User: The starting design is a nanobody against a ParD family antitoxin from a type II toxin-antitoxin system of Rhodomicrobium.

Starting design: QVQLQESGGGLVQPGGSLRLSCAASGSISSFAFMGWYRQPPGKQREWVATIWKRGGINYADSVKGRFAISRDNAKNTVYLQMNDLKPEDTAVYYCNALSKDGRSWGQGTQVTVSS

Target: MSNTTRFSVSLNNDKGAALRALVESGVYPSLSSAFDSAVDHLLELERQRKAWWEEIARRCDEAEAHPERLLSLEEFVRGLEEQIEQDEAGMPA

A model of the two together, with the target as the first chain:
């Protein structure tokens, strides 16, 4: 009994063609191996996003509990929002 | 993804009052914060007020004592009570929120303070 999970998915045609080309050229030995690698990368990106959010949440909790430690609350809030916007723009879709 | 919808803007005379509302599509009790920004005509967007996850509140110096932010977790809504309004409060007011799903902005509501 294999230790596998089966899914049925649809891909954008351009992505499907690119994956088939990677298998045909030998970059991956099979479509399944290409998906396994893609899932590993996806899971690592989600782990990084979760860790990032936990740090942002800690900074917000600290700011709320100790507003006297901030030089400017306006700048803290604006800086957090700008940082989040930059991080989201740099992330793969 | 969290959706925000502002309401309550309008035309008001100096010294008047107005209450803005911002309804969220998700449970606001788990957000890191919600708040209000405003963009006066021809100027950059500026911070107005923030209400934090555990109920802490902060205001910009220019509105302190005149504006009050509050929330109703059961209705997933944040309010901005604006009193003693002045012509310099004229702006498009934007609701903002930060959750685990990222940042969200409303589309804005116009507040005009004019004689």
């Amino acid at each position: 009994m294999s230790n596998t999970t089966r899914f049925s998915v649809s891909l954008n045609n351009d992505k499907g063609a690119a994956l088939r080309a990677l298998v045909e050229s030998g970059v991956y030995p099979s479509l399944s191996s290409a998906f396994d690698s893609a899932v590993d990368h996806l899971l690592e990106l989600e782990r990084q996003r979760k860790a990032w959010w936990e740090e942002i949440a800690r900074r917000c909790d600290e700011a709320e509990a100790h507003p006297e430690r901030l030089l400017s609350l306006e700048e803290f809030v604006r800086g957090l929002e700008e940082q989040i916007e930059q991080d989201e723009a740099g992330m793969p879709a | 993804q969290v959706q925000l919808q502002e309401s309550g803007g309008g035309l008001v005379q100096p010294g008047g009052s107005l209450r803005l509302s911002c309804a969220a599509s998700g449970s606001i009790s788990s957000f890191a914060f919600m708040g209000w920004y405003r963009q006066p005509p021809g100027k950059q967007r500026e911070w107005v007020a923030t209400i934090w996850k555990r109920g802490g509140i902060n205001y910009a110096d220019s509105v302190k004592g005149r504006f009050a932010i509050s929330r109703d977790n059961a209705k997933n809504t944040v309010y901005l009570q604006m009193n003693d309004l002045k012509p310099e409060d004229t702006a498009v007011y934007y609701c903002n929120a930060l959750s685990k799903d990222g940042r969200s902005w409303g589309q804005g509501t116009q507040v005009t303070v004019s004689s």

How does the nanobody sit?

Model: It lies against the target's helices. With each chain numbered sequentially, not by an antibody scheme, binder Ala32 and Phe33 in CDR1 and Leu98 in CDR3 cover a hydrophobic patch of target Trp53, Ile56, Cys60, Leu80 and Ile84. CDR2 makes backbone hydrogen bonds to target Glu64, and framework Tyr37 hydrogen bonds to target Glu81. All structures and outcomes here are computed predictions, untested by experiment.

User: What does changing binder lysine 100 to proline do?

Model: Predicted binding is essentially unchanged. In CDR3, Pro100 rests against target Trp53 as the lysine does and adds a backbone hydrogen bond to target Arg49, but binder Tyr37 loses its bond to target Glu81. These may cancel out, and the starting design is kept.

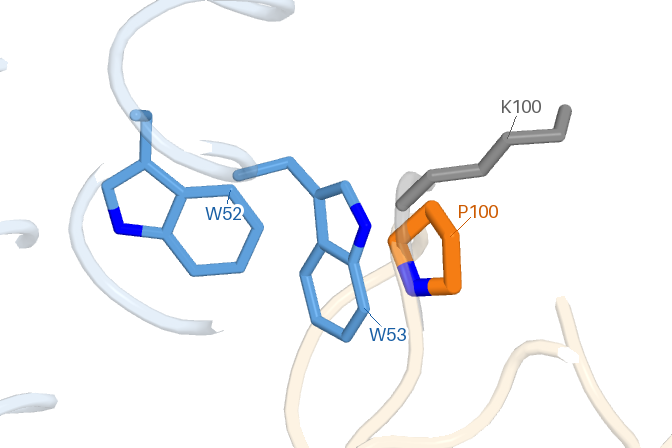
Lysine 100 to proline beside target Trp52 and Trp53, with the old side chain gray, the new one orange and target residues blue. These views use one predicted model apiece and draw its polar contacts as dashes; some don't hold up in repeat predictions, and the text doesn't count them.

User: What about arginine 54 to lysine with serine 99 to isoleucine?

Model: Predicted binding is reduced. Binder Arg54 in CDR2 forms a salt bridge with target Asp61 and contacts Glu64, while binder Ser99 only grazes target Trp53. Lysine keeps the charge but may reach its partners less well. The design cannot be placed reliably, so neither substitution can be singled out.

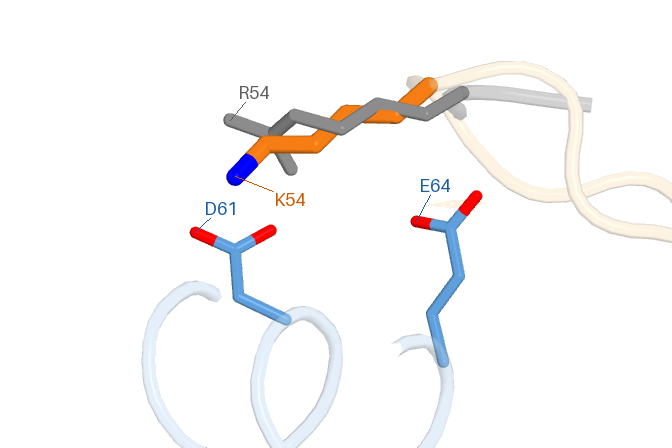
Arginine 54 to lysine, with target Asp61 and Glu64.

User: And leucine 98 to threonine with lysine 100 to phenylalanine?

Model: The predicted effect is negative. Both original CDR3 residues touch target Trp53, and Leu98 also meets target Ile56 and Ile84. The new contacts are uncertain, but a smaller, polar threonine would plausibly cover that patch poorly.

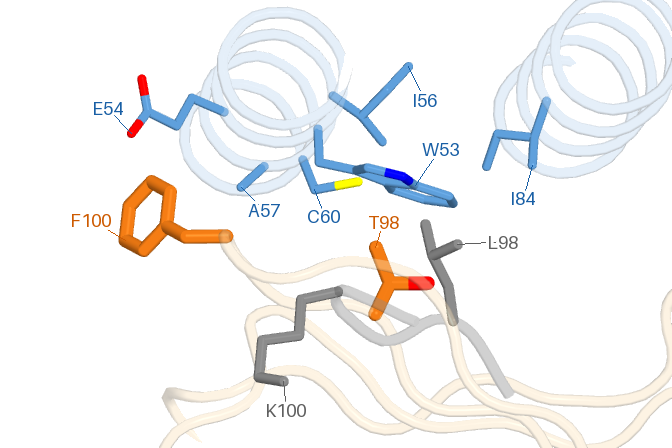
Leucine 98 to threonine and lysine 100 to phenylalanine, near target Trp53, Ile56 and Ile84.

User: Suppose lysine 100 to phenylalanine comes with serine 99 to methionine?

Model: This pair is also predicted to diminish binding. Two polar binder residues beside target Trp53 become large and hydrophobic, and no dependable arrangement emerges. Phe100 is common to this design and the previous one, which makes it a suspect, though it is not tested alone.

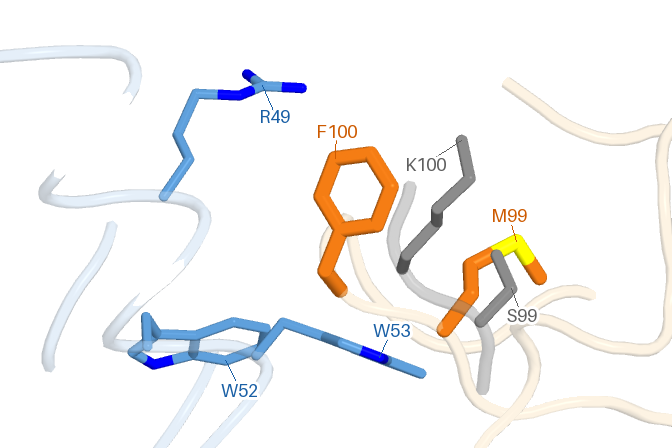
Serine 99 to methionine and lysine 100 to phenylalanine, with target Arg49, Trp52 and Trp53.

User: How does binder tryptophan 52 to glutamine fare with glycine 55 to proline?

Model: Predicted binding is reduced. Binder Trp52 spans target Cys60, Ala63, Glu64, Phe76 and Val77, and the Gly55 backbone bonds to target Glu64. Glutamine offers less hydrophobic surface and proline has no backbone NH to donate. Either could matter, but the new placement is unresolved.

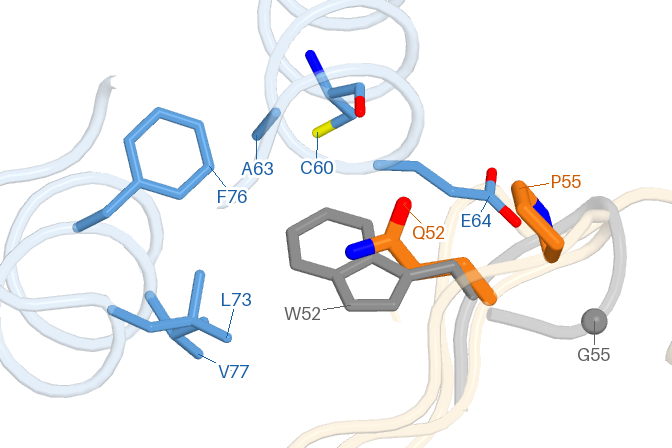
Tryptophan 52 to glutamine and glycine 55 to proline, overlaid on the earlier pose near target Glu64, Phe76 and Val77.

User: What about binder tryptophan 52 to leucine with lysine 100 to proline?

Model: Predicted binding is greatly improved, making this the best design so far, and both substitutions carry forward. Leu52 keeps the contacts with target Glu64, Phe76 and Val77 but not Cys60 or Ala63, while Pro100 has no consistent partner. The binder shifts, bringing its Ala32 to target Ala57, its Phe33 to target Ile84 and its Trp47 to target Glu81. Since Pro100 alone makes little difference, the leucine probably matters, by itself or with the proline, perhaps because a smaller hydrophobic side chain lets the binder settle differently.

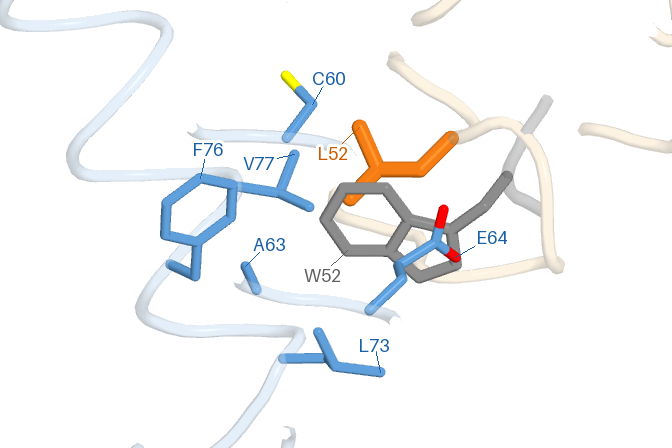
Tryptophan 52 to leucine, with target Cys60, Glu64, Phe76 and Val77.

User: From there, what does lysine 53 to tyrosine do?

Model: It is predicted to diminish binding sharply. In the best design so far, CDR2's Lys53 makes a salt bridge to target Asp61 and a backbone hydrogen bond to Glu64. Tyrosine's contacts are uncertain, but removing a positive charge beside these acids is a likely cost.

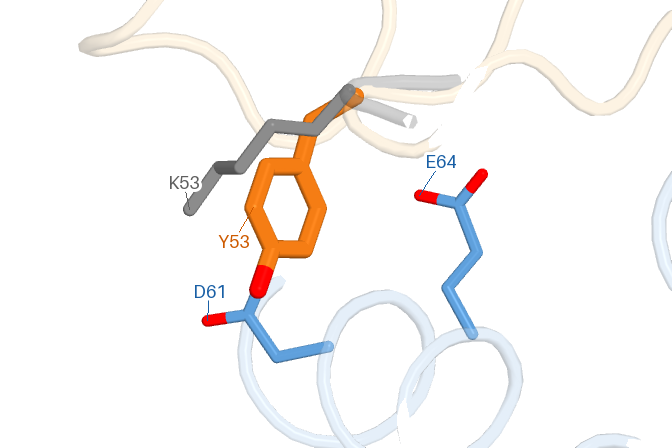
Lysine 53 to tyrosine, overlaid on the earlier pose beside target Asp61 and Glu64.

User: And threonine 50 to tyrosine?

Model: The predicted effect is strongly negative. Thr50 in CDR2 fits against target Val77 and hydrogen bonds to target Glu81. The tyrosine design finds no clear seat, possibly because the ring is too large for that space.

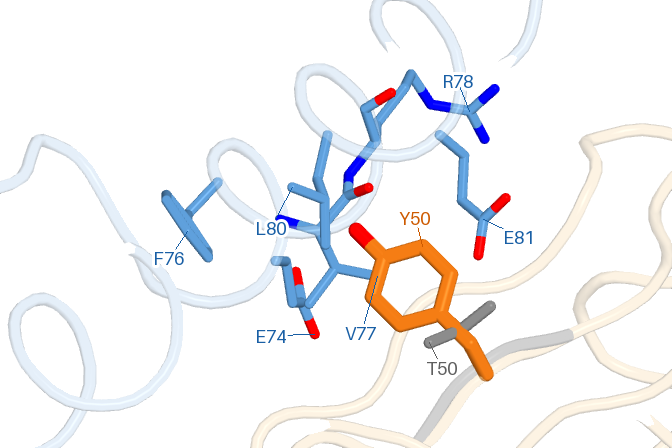
Threonine 50 to tyrosine, overlaid on the earlier pose near target Val77 and Glu81.

User: What happens with glycine 56 to phenylalanine and arginine 103 to lysine?

Model: Predicted binding is greatly reduced. The binder's Gly56 backbone bonds to target Glu64, while Arg103 in CDR3 touches target Trp53 and pairs with Glu88. Phenylalanine may crowd the CDR2 turn, and lysine has a shorter reach, but there is no trustworthy structure to show which matters.

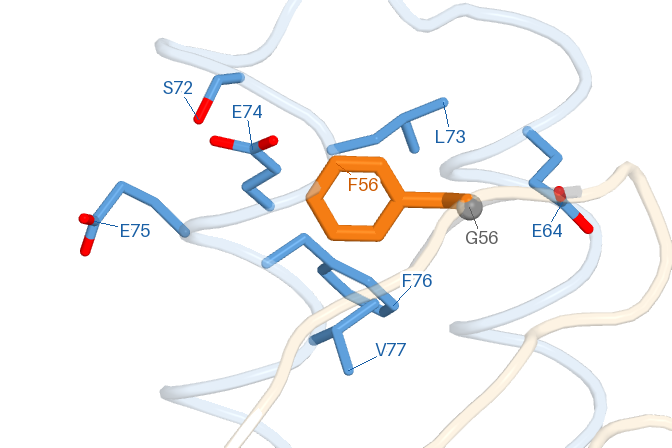
Glycine 56 to phenylalanine, overlaid on the earlier pose near target Glu64, Leu73 and Phe76.

User: How about isoleucine 57 to proline?

Model: This is predicted to diminish binding greatly. Binder Ile57 only brushes target Glu74 and Val77, and the new complex is poorly defined, so contacts do not explain the result. Proline may distort the backbone next to the CDR2 turn.

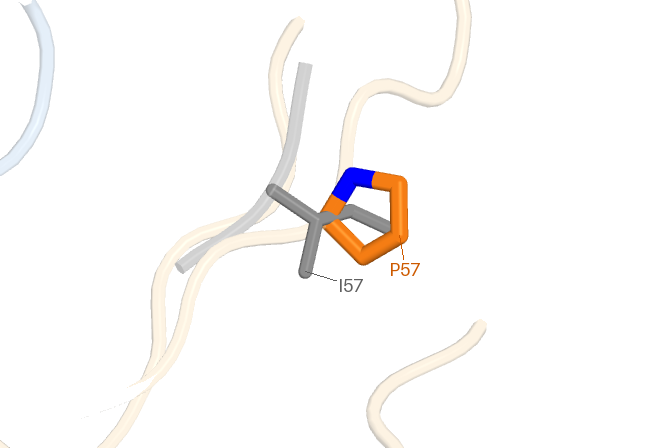
Isoleucine 57 to proline, with no target residue near enough to draw.

User: And alanine 32 to valine together with glycine 56 to phenylalanine?

Model: The predicted effect is strongly negative. Binder Ala32 sits against target Ala57, where valine may be too bulky. Neither design containing Phe56 can be placed reliably, which hints that the glycine matters without isolating it.

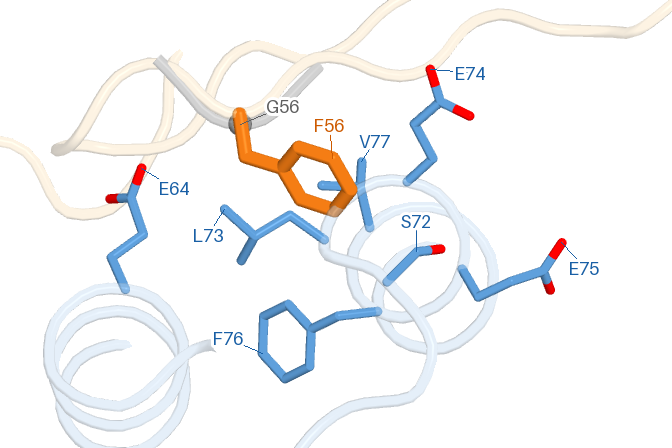
Glycine 56 to phenylalanine on the earlier pose, with target Glu64, Leu73 and Val77.

User: What does arginine 103 to leucine do?

Model: It is predicted to boost binding, and it joins the best design so far. The arginine's contact with target Trp53 and salt bridge to Glu88 give way to leucine lying along target Glu81 and Glu85. The binder shifts: its Ala32 and Phe33 return to target Cys60, and Phe33 trades target Leu80 and Ile84 for Val77. Glutamates have nonpolar stems, so the leucine's fit there, or the new seating, may outweigh the lost charge pair.

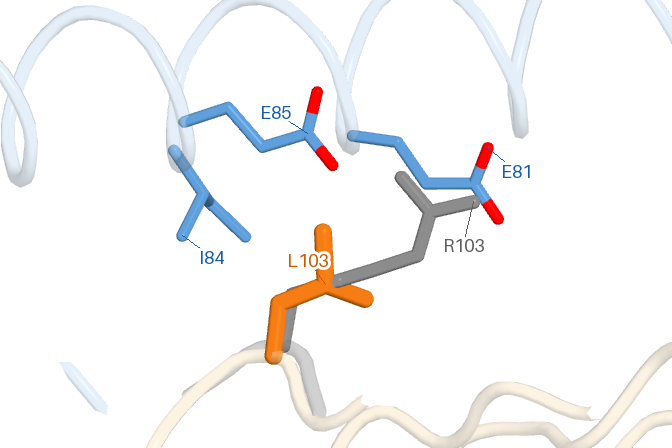
Arginine 103 to leucine, with the old binder overlaid on the new pose beside target Glu81, Ile84 and Glu85.

User: What about leucine 52 to isoleucine and leucine 98 to isoleucine?

Model: Predicted binding is sharply reduced. Binder Leu52 now contacts target Glu64 and Leu73, and Leu98 meets target Trp53, Ile56 and Ile84. The isoleucines' contacts are unresolved. They are similarly hydrophobic but branch nearer the backbone, suggesting that shape matters at one or both sites.

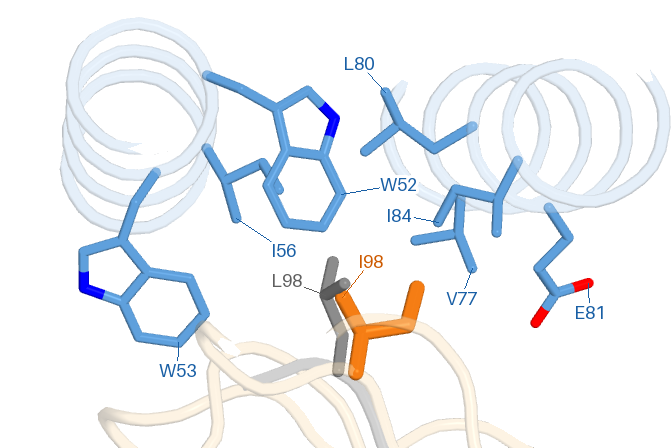
Leucine 98 to isoleucine, among target Trp53, Ile56, Leu80 and Ile84.

User: And leucine 98 to alanine with leucine 103 to tyrosine?

Model: The predicted effect is strongly negative, with no convincing placement. Alanine would cover less of the hydrophobic patch under binder Leu98, and tyrosine may not fit where Leu103 meets target Glu81 and Glu85. Either could be responsible.

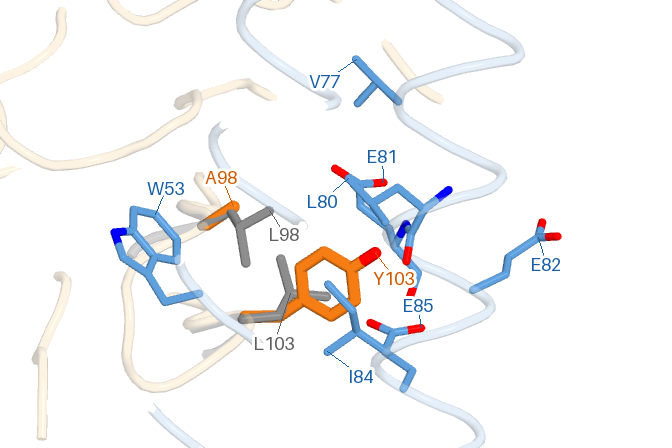
Leucine 98 to alanine and leucine 103 to tyrosine, overlaid on the earlier pose near target Trp53, Glu81, Ile84 and Glu85.

User: How does phenylalanine 33 to tyrosine fare with aspartate 101 to tyrosine?

Model: Predicted binding is improved, and both enter the best design so far. Tyr33 keeps the ring's contacts with target Cys60, Val77 and Glu81 and adds a hydrogen bond to Glu81. In CDR3, Tyr101 lies against target Arg49, replacing the aspartate's backbone hydrogen bond. A hydroxyl suits a carboxylate and an aromatic ring suits arginine, so either may contribute.

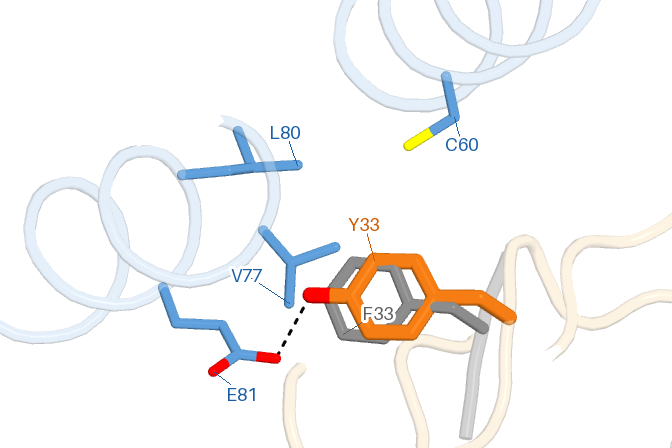
Phenylalanine 33 to tyrosine, with target Cys60, Val77, Leu80 and Glu81.

User: What about leucine 52 to arginine?

Model: It is predicted to diminish binding greatly. Binder Leu52 touches target Glu64 and Leu73, and despite the nearby acid, arginine yields no well-defined complex. The site seems to prefer a compact hydrophobic side chain to a long, charged one.

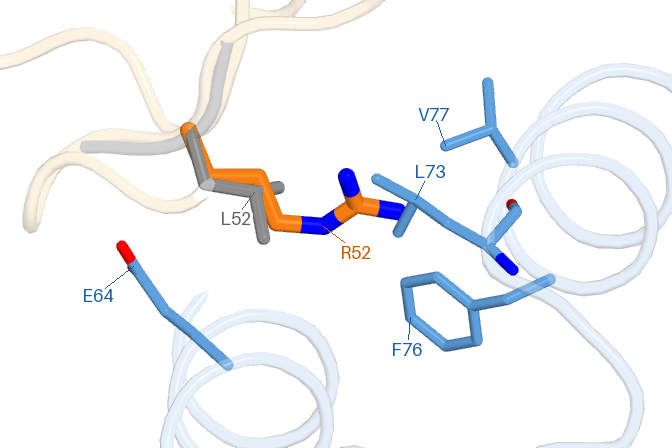
Leucine 52 to arginine, overlaid on the earlier pose near target Glu64, Leu73, Phe76 and Val77.

User: And alanine 32 to proline with leucine 103 to isoleucine?

Model: Predicted binding is reduced. Pro32 keeps alanine's contacts with target Trp53 and Cys60, while Ile103 stays on target Glu81 but swaps Glu85 for Ile84. Binder Tyr37 loses its hydrogen bond to target Glu81, Tyr101 leaves target Arg49, and Leu98 trades target Leu80 for Trp53. The losses may outweigh a salt bridge gained between binder Lys53 and target Asp61.

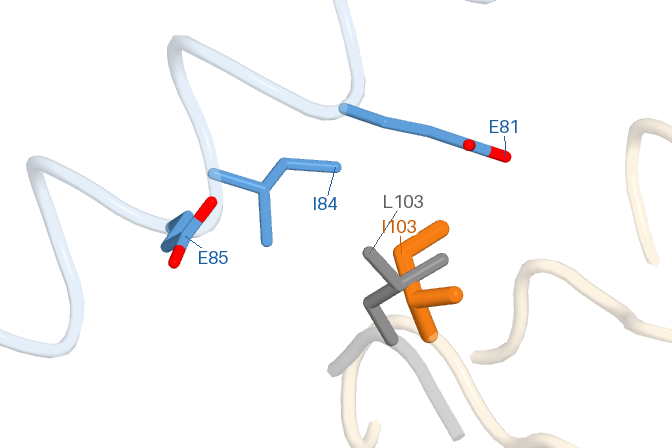
Leucine 103 to isoleucine, with target Glu81, Ile84 and Glu85.

User: Which design is best overall?

Model: It is the one combining phenylalanine 33 to tyrosine, tryptophan 52 to leucine, lysine 100 to proline, aspartate 101 to tyrosine and arginine 103 to leucine. Its predicted binding is greatly improved over the start, with moderate confidence in the modelled interface.

Final design: QVQLQESGGGLVQPGGSLRLSCAASGSISSFAYMGWYRQPPGKQREWVATILKRGGINYADSVKGRFAISRDNAKNTVYLQMNDLKPEDTAVYYCNALSPYGLSWGQGTQVTVSS

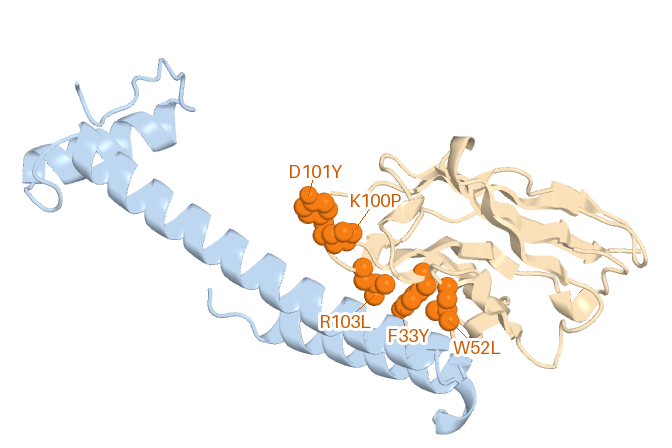
The whole final complex, with the target pale blue, the binder pale orange and side chains that differ from the start as orange spheres.

User: What does this target want from a binder?

Model: The predictions favor well-fitted hydrophobic side chains, with hydrogen bond donors facing the target's acids. Binder Leu98 covers target Trp52, Ile56, Leu80 and Ile84, binder Leu52 meets target Glu64 and Leu73, and binder Leu103 lies along target Glu81 and Glu85. The binder's small Ala32 and Pro100 sit against target Trp53, and its Tyr101 against target Arg49.

Target Glu81 takes hydrogen bonds from binder Tyr33, Tyr37 and Asn96, and target Glu64 from the backbone of binder Arg54, Gly55 and Gly56. The predictions also favor keeping binder Lys53 and Arg54 near target Asp61.

They argue against tyrosine at binder positions 50 and 53, arginine at 52 and proline at 57. Less firmly, because those substitutions come in pairs, they disfavor replacing Gly55 or Gly56 and shrinking or reshaping Leu98.